User: Which surface of the DMP19 family protein from Deinococcus multiflagellatus does this minibinder cover?

Target sequence: MTITDCPPHEPYEALLDRLLHQLPPTRAAYPAFLDSLSQRDRHLLVLQGLHSQVCNGGFAQWISNRYAVQDGPTVLLALDRMRQQGEPDAAALAVQVDALVRQASQIAGQAEDGDVPDNSLGDLDQLDDRYSALSDEFGLAVQGYLLAWT

Starting binder sequence: MSEEKRRNRDLQRELERELEEAEREELEEEGISFDEVAEEIDEEEVEDYLEEFESNSIVKLFLKAEDVLNPKDFKFIKAKFLAYLVFELLK

Predicted complex (target, then binder):
């Protein structure tokens, strides 16, 4: 690897694209892959995973694709570090997203194989609305957090 | 939930259901799962054959999904789909 292979301010999409190319082809191999990553890359993968899932198909999608189980604990660790080490605005967003993730994860605990009960979809829609209100700012805050990683 | 977000999830589930059914059939016949094949595939090589199967219903679903699904989930689906395509090429 050359010294220009991964510059610190590389576009966010390029960082994520590199991790997506490294993903194993099977869900069964994913936990070992996640464990093999540096802490920064692990946080990038799960925070951008959360953001893209909720923006694409809501928390219901995040749950149905099993990420509440697979990524959830790491998302909470990442948000906690972001709260402790981020700029004040980023830390405030991390607290708000932490609350949403914990509520979605509680609903996910009631799902069978990612199938969210019909009577929980309204609660998830409300979480999606709260996330949508802060999602652009949160996406930028995650980028700043990861690019400032030391 | 917006209609678009629900449509994305429904498309993903439909494609996954079709691939799971196809995988079950091949597992019974050959004893090899799509996951095992997916770990050995040269994706670029197999993708060159997509045009030969344009009328195949699973291929149509896959091509539709490529434009709209979350890239992370699409990666897993693509691996299974390319395994499916390998078995179709062998027929």
């Amino acid at each position: 690897m050359t010294i220009t292979d991964c510059p610190p301010h590389e576009p966010y999409e390029a960082l994520l694209d590199r991790l997506l190319h490294q993903l194993p082809p099977t869900r069964a191999a994913y936990p070992a892959f996640l464990d093999s990553l540096s802490q920064r890359d692990r946080h990038l993968l799960v925070l951008q995973g959360l953001h893209s899932q909720v923006c694409n198909g809501g928390f219901a999608q995040w749950i149905s694709n099993r990420y509440a189980v697979q990524d959830g604990p790491t998302v909470l660790l990442a948000l906690d570090r972001m709260r402790q080490q981020g700029e004040p605005d980023a830390a405030a967003l991390a607290v708000q997203v932490d609350a949403l993730v914990r509520q979605a994860s509680q609903i996910a605990g009631q799902a069978e194989d990612g199938d969210v009960p019909d009577n929980s979809l309204g609660d998830l829609d409300q979480l999606d609305d709260r996330y949508s209100a802060l999602s652009d700012e949160f996406g930028l805050a995650v980028q700043g957090y990861l690019l400032a990683w030391t | 939930m917006s209609e678009e977000k629900r449509r994305n999830r429904d498309l993903q589930r439909e494609l996954e259901r079709e691939l799971e059914e196809a995988e079950r059939e091949e597992l019974e016949e050959e004893g090899i799962s799509f996951d095992e094949v997916a770990e050995e595939i040269d994706e670029e090589e197999v993708e060159d054959y997509l045009e030969e199967f344009e009328s195949n219903s699973i291929v149509k679903l896959f091509l539709k999904a490529e434009d709209v699904l979350n890239p992370k989930d699409f990666k897993f689906i693509k691996a299974k789909f390319l395994a499916y395509l390998v078995f179709e090429l062998l027929k």

Expert: It covers a polar helical patch, including the target's Ser52 to Gly57, Asn65 and Tyr67, and a greasier neighboring stretch from Leu20 to Tyr30. The binder's helix 1 lies along the polar patch, and helix 5 and the loop before it reach across both regions. Helix 2 meets the target's Pro25 and Thr26. All the structures and effects described here come from computational prediction, not measurement.

User: What does the binder substitution Asn70Ala do?

Expert: Predicted affinity is lower. Binder Asn70, in the loop before helix 5, hydrogen bonds to the target's Ser52 and Gln53, whereas alanine only grazes them. In this setting, a methyl group apparently cannot make up for the amide. The starting design remains the parent sequence, the best so far, on which each variant is built and against which it is judged.

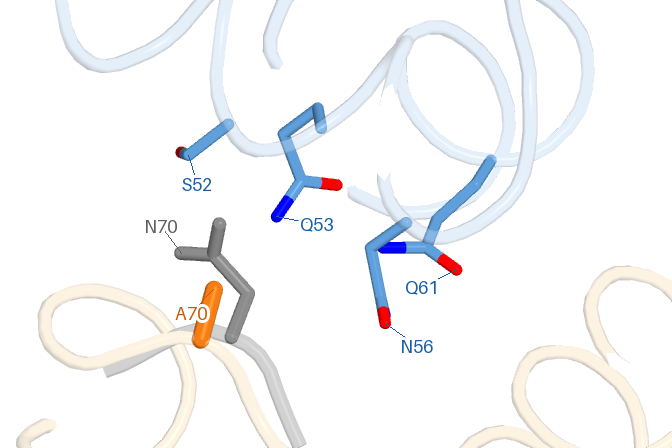
Binder Asn70Ala near target Ser52, Gln53, Asn56 and Gln61, with the old side chain in gray, the new one in orange and target residues in blue. In every panel, a dashed line is a polar contact in that particular model; some don't hold up in repeat predictions, and the text doesn't count them.

User: How about Lys5Pro in helix 1?

Expert: It is predicted to destabilize the complex severely. Binder Lys5 hydrogen bonds to the backbone of target Val54 and lies along Cys55, Asn56 and Gly57. With proline, the binder cannot be placed reliably. Proline lacks lysine's reach and amino group and can distort a helix, any of which could be responsible.

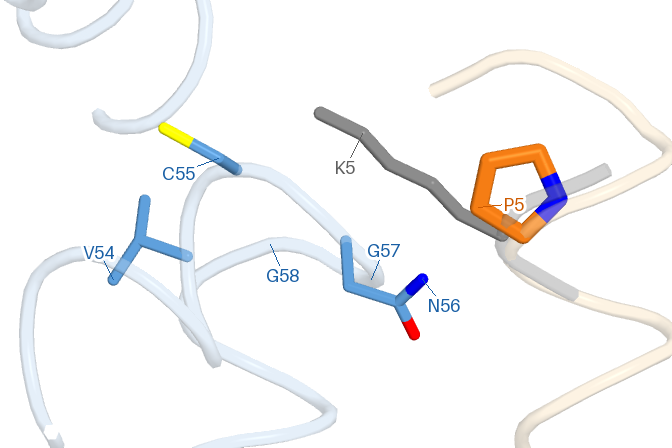
Binder Lys5Pro beside target Val54 through Gly58.

User: And Glu39Asp in helix 2?

Expert: This variant has higher predicted affinity and becomes the parent sequence. Binder Glu39 rests against target Pro25, while the shorter aspartate keeps the charge but hardly reaches that ring. Holding a carboxylate back from a nonpolar surface might help, although the contacts show no clear cause.

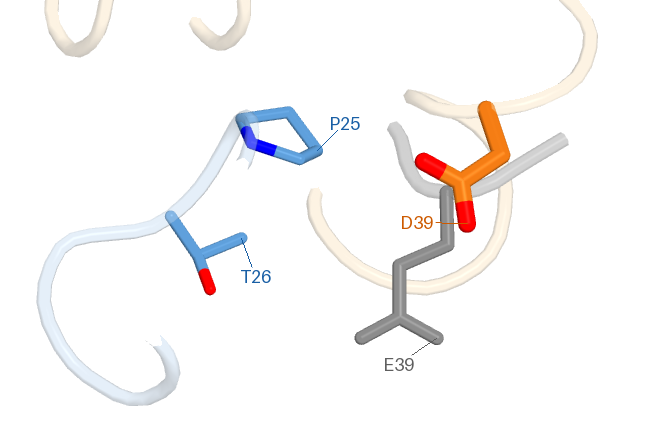
Binder Glu39Asp near target Pro25 and Thr26.

User: What happens with Val68Lys?

Expert: Predicted affinity is much lower. Binder Val68, in the loop before helix 5, hydrogen bonds to target Asn56 through its backbone, and the variant has no dependable binding arrangement. Lysine has the same backbone groups, so that bond does not explain the result.

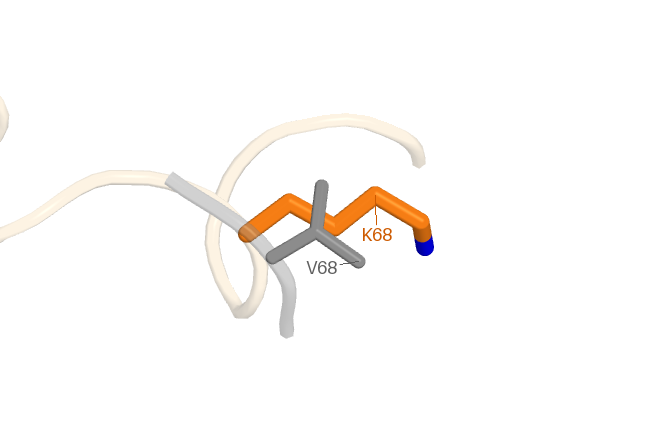
Binder Val68Lys, with no target residue close enough to be drawn.

User: What about Asn8Tyr + Gln12Leu + Lys72Ile?

Expert: Together they are predicted to destabilize the complex greatly, leaving the binder's position uncertain. In the parent sequence, helix 1 residues Asn8 and Gln12 hydrogen bond to the target's Asn56 backbone and Asn65, respectively. Binder Lys72, in helix 5, touches target Leu23, Tyr30, Leu45 and Tyr67, hydrogen bonds to Tyr30 and forms a salt bridge with Asp71. Three polar side chains give way to greasier ones at once, so none can be blamed individually.

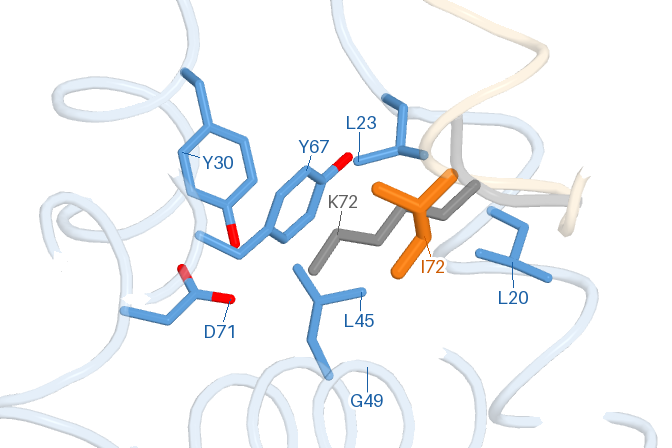
Binder Lys72Ile among target Leu20, Leu23, Tyr30, Leu45, Tyr67 and Asp71.

User: How does Phe76Trp in helix 5 fare?

Expert: Its predicted affinity is far lower. Binder Phe76 nestles against the target's Thr26, Arg27 and Tyr30, but no trustworthy placement emerges with tryptophan. The site may suit a single aromatic ring and have too little room for a fused pair.

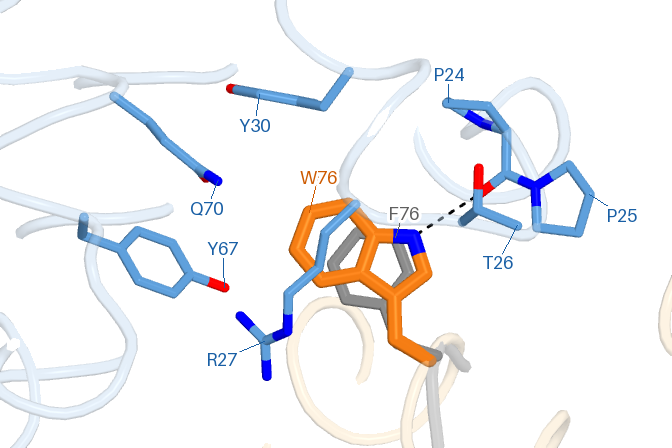
Binder Phe76Trp near target Pro25, Thr26, Arg27, Tyr30 and Tyr67.

User: What is the effect of Lys72Arg?

Expert: Strong destabilization of the complex is predicted. Arginine keeps the hydrogen bond to target Tyr30 and the salt bridge with Asp71, but loses lysine's contact with Leu45. Farther away, binder Asn8 and Val68 both lose their hydrogen bonds to target Asn56, despite a few new contacts elsewhere. The broad guanidinium group may fit this partly nonpolar pocket poorly and shift the binder, so preserving charge is evidently not enough.

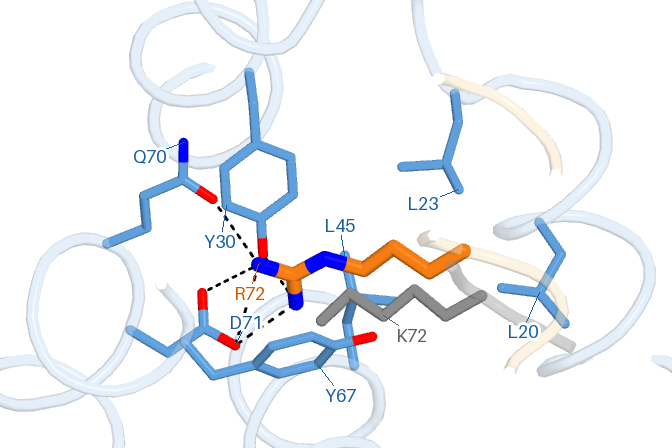
Binder Lys72Arg among target Leu20, Leu23, Tyr30, Leu45, Tyr67 and Asp71.

User: And Gln12Ile?

Expert: Predicted affinity is sharply lower. The hydrogen bond from binder Gln12 to target Asn65 disappears, and isoleucine merely brushes Gln61 and Asn65. Binder Asn70 also loses its hydrogen bond to target Gln53. Target Arg66 gains a salt bridge with binder Glu16 but comes close to the similarly charged binder Arg13. This polar spot probably needs a side chain that can hydrogen bond, which fits the earlier variant containing Gln12Leu too.

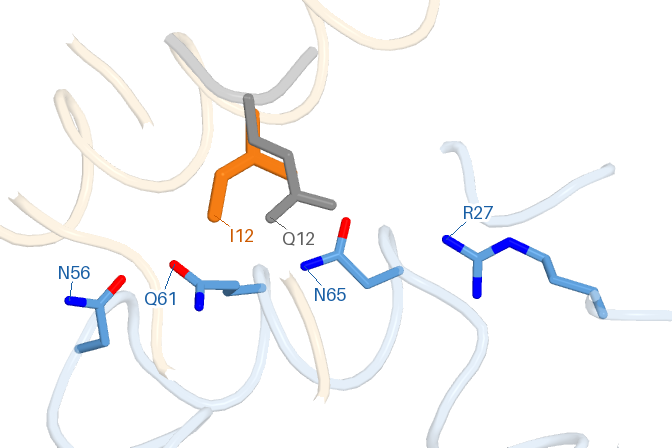
Binder Gln12Ile near target Arg27, Asn56, Gln61 and Asn65.

User: What does Leu90Lys do, at the end of helix 5?

Expert: It is predicted to destabilize the complex. Neither leucine nor lysine makes lasting contact with the target here, though binder Asp73 no longer rests against target Asn65. An indirect effect through the binder's own fold is possible, but the contacts leave the cause open.

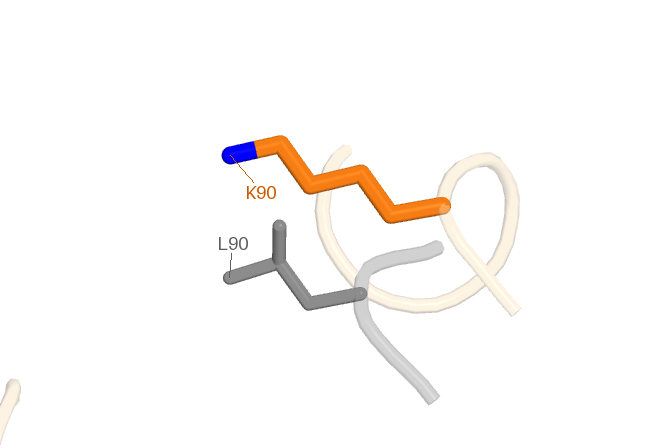
Binder Leu90Lys, with no target residue within drawing distance.

User: How about Lys75Ala, in the same helix?

Expert: Predicted affinity is much lower. Binder Lys75 hydrogen bonds to the backbone of target Leu20, His21 and Leu23, while alanine keeps only a nonpolar contact with Leu23. Lysine's ammonium group suits the carbonyls exposed where a helix ends, and losing that pairing is the likely cost. New polar contacts elsewhere, including one between binder Glu16 and target Arg66, do not compensate.

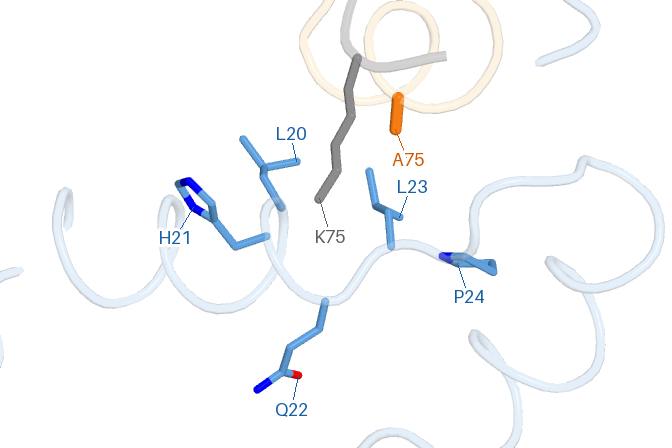
Binder Lys75Ala beside target Leu20 through Pro24.

User: What comes of Asp35Glu + Asn70Met + Ala79Tyr?

Expert: The combination is predicted to destabilize the complex substantially, and the binder has no convincing placement. In the parent sequence, binder Asp35 in helix 2 touches target Thr26, Asn70 hydrogen bonds to Ser52 and Gln53, and Ala79 in helix 5 sits against Pro25. All three replacements are larger, so crowding is plausible, as is a cost from losing the amide. Their effects cannot be separated.

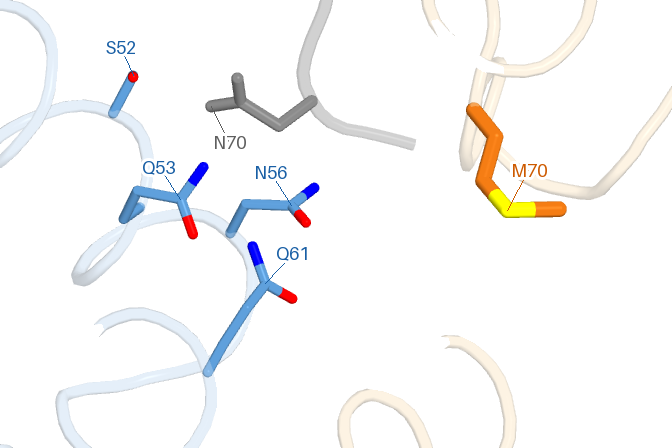
Binder Asn70Met near target Ser52, Gln53, Asn56 and Gln61, with the variant laid onto the parent sequence's pose.

User: And Asn8Ser?

Expert: This variant has far lower predicted affinity. Binder Asn8 hydrogen bonds to the backbone of target Asn56, and with serine the docking becomes uncertain. Serine is polar but may be too short to reach. The earlier variant containing the bulky Asn8Tyr also fits a need for asparagine's particular length and shape.

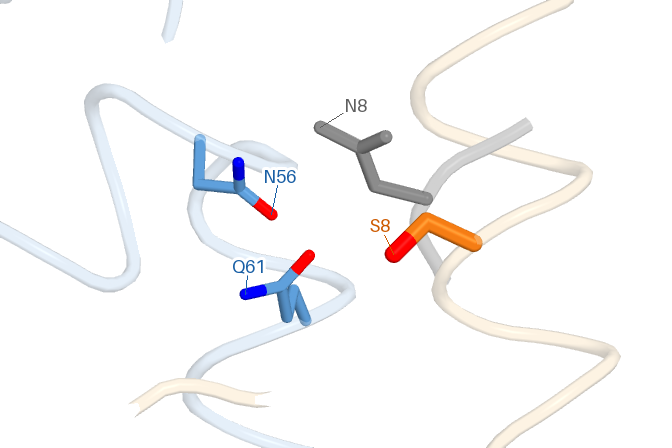
Binder Asn8Ser near target Asn56 and Gln61.

User: What about Met1Lys + Leu69Gln + Lys72Pro?

Expert: These are predicted to destabilize the complex heavily, with no reliable bound arrangement. In the parent sequence, the backbone of binder Met1 hydrogen bonds to target Asp125, the loop residue Leu69 skims target Asn56, and Lys72 occupies the pocket by target Leu23 and Leu45. Proline might fill that pocket poorly or disturb the start of helix 5, but the other substitutions could also contribute.

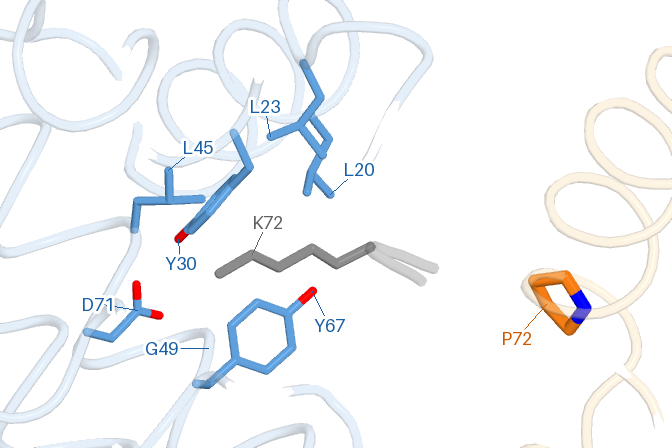
Binder Lys72Pro among target Leu20, Leu23, Tyr30, Leu45, Tyr67 and Asp71, with the variant overlaid on the parent sequence's pose.

User: How does Ser55Asp + Val68Lys + Lys72Ile fare?

Expert: The set is predicted to stabilize the complex, and it becomes the parent sequence, with Glu39Asp retained. Binder position 55, in a loop, stays clear of the target, and Lys68 keeps the backbone hydrogen bond to target Asn56. Ile72 gives up lysine's contacts, including the polar links to target Tyr30 and Asp71, except at Leu23, and now also meets Leu20. Binder Phe76 gains contact with target Leu23 and Pro25.

A branched hydrocarbon plausibly suits these leucines, but no single substitution can take the credit. Val68Lys alone and the earlier combination containing Lys72Ile both have much lower predicted affinity, so the surrounding sequence appears to matter.

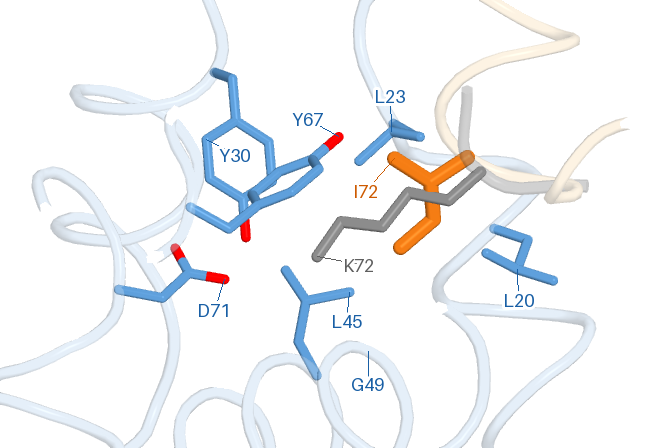
Binder Lys72Ile among target Leu20, Leu23, Tyr30, Leu45, Tyr67 and Asp71.

User: What does Asn70Ala do in this parent sequence?

Expert: Here predicted affinity is higher, and the substitution is kept. The hydrogen bonds to target Ser52 and Gln53 are lost again, but alanine now sits against Ser52. Binder Pro71 gains contact with target Leu20, while Ile72 shifts from Leu20 to Leu45. With isoleucine nearby, a small residue may let the start of helix 5 settle against the leucines. That could explain why the same substitution has the opposite effect in the starting design.

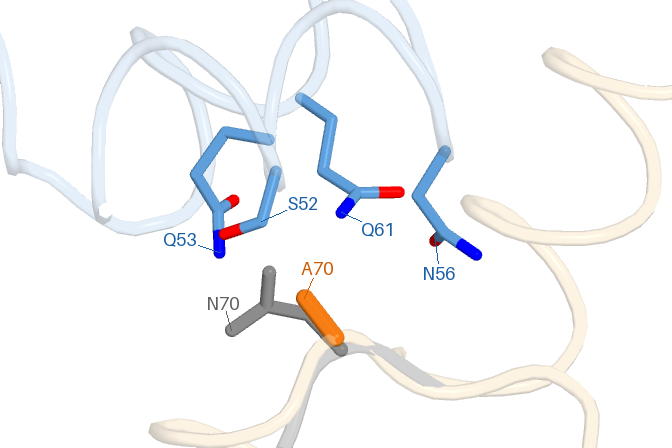
Binder Asn70Ala near target Ser52, Gln53, Asn56 and Gln61.

User: Which design is best overall?

Expert: It is the one carrying Glu39Asp + Ser55Asp + Val68Lys + Asn70Ala + Lys72Ile. Its predicted affinity is far higher than that of the starting design, and its interface is modelled with confidence.

Final binder sequence: MSEEKRRNRDLQRELERELEEAEREELEEEGISFDEVADEIDEEEVEDYLEEFEDNSIVKLFLKAEDKLAPIDFKFIKAKFLAYLVFELLK

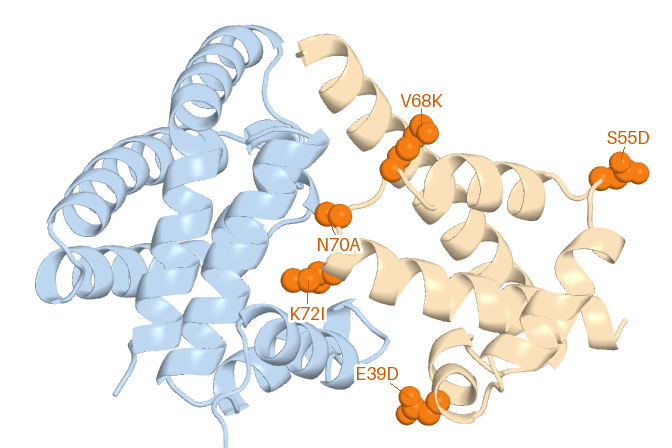
The whole final complex, with the target in pale blue, the binder in pale orange and the side chains that differ from the start as orange spheres.

User: So what does this target want from a binder?

Expert: On the polar patch, the predictions favor long or amide side chains in helix 1: Lys5 along target Cys55 to Gly57, Asn8 at the Asn56 backbone and Gln12 at Asn65. Binder Arg13 pairs with target Asp115, and Glu16 and Asp73 with Arg27. Asp73 also hydrogen bonds to target Gln53, Asn65 and Tyr67, although none of these three charged binder positions is tested by substitution.

On the greasier stretch, they favor Lys75 for the target backbone around Leu20 to Leu23, Phe76 between Pro25 and Tyr30, and aspartate over glutamate at binder position 39. Ile72 against target Leu23 and Leu45 is favored in the company of Asp55 and Lys68, and Ala70 only once those three are present.

The predictions argue against proline at binder position 5, serine at 8, isoleucine at 12, arginine at 72, alanine at 75, tryptophan at 76 and lysine at 90. Around positions 68 to 72, they favor judging substitutions together, because the preferred side chain appears to depend on its neighbors.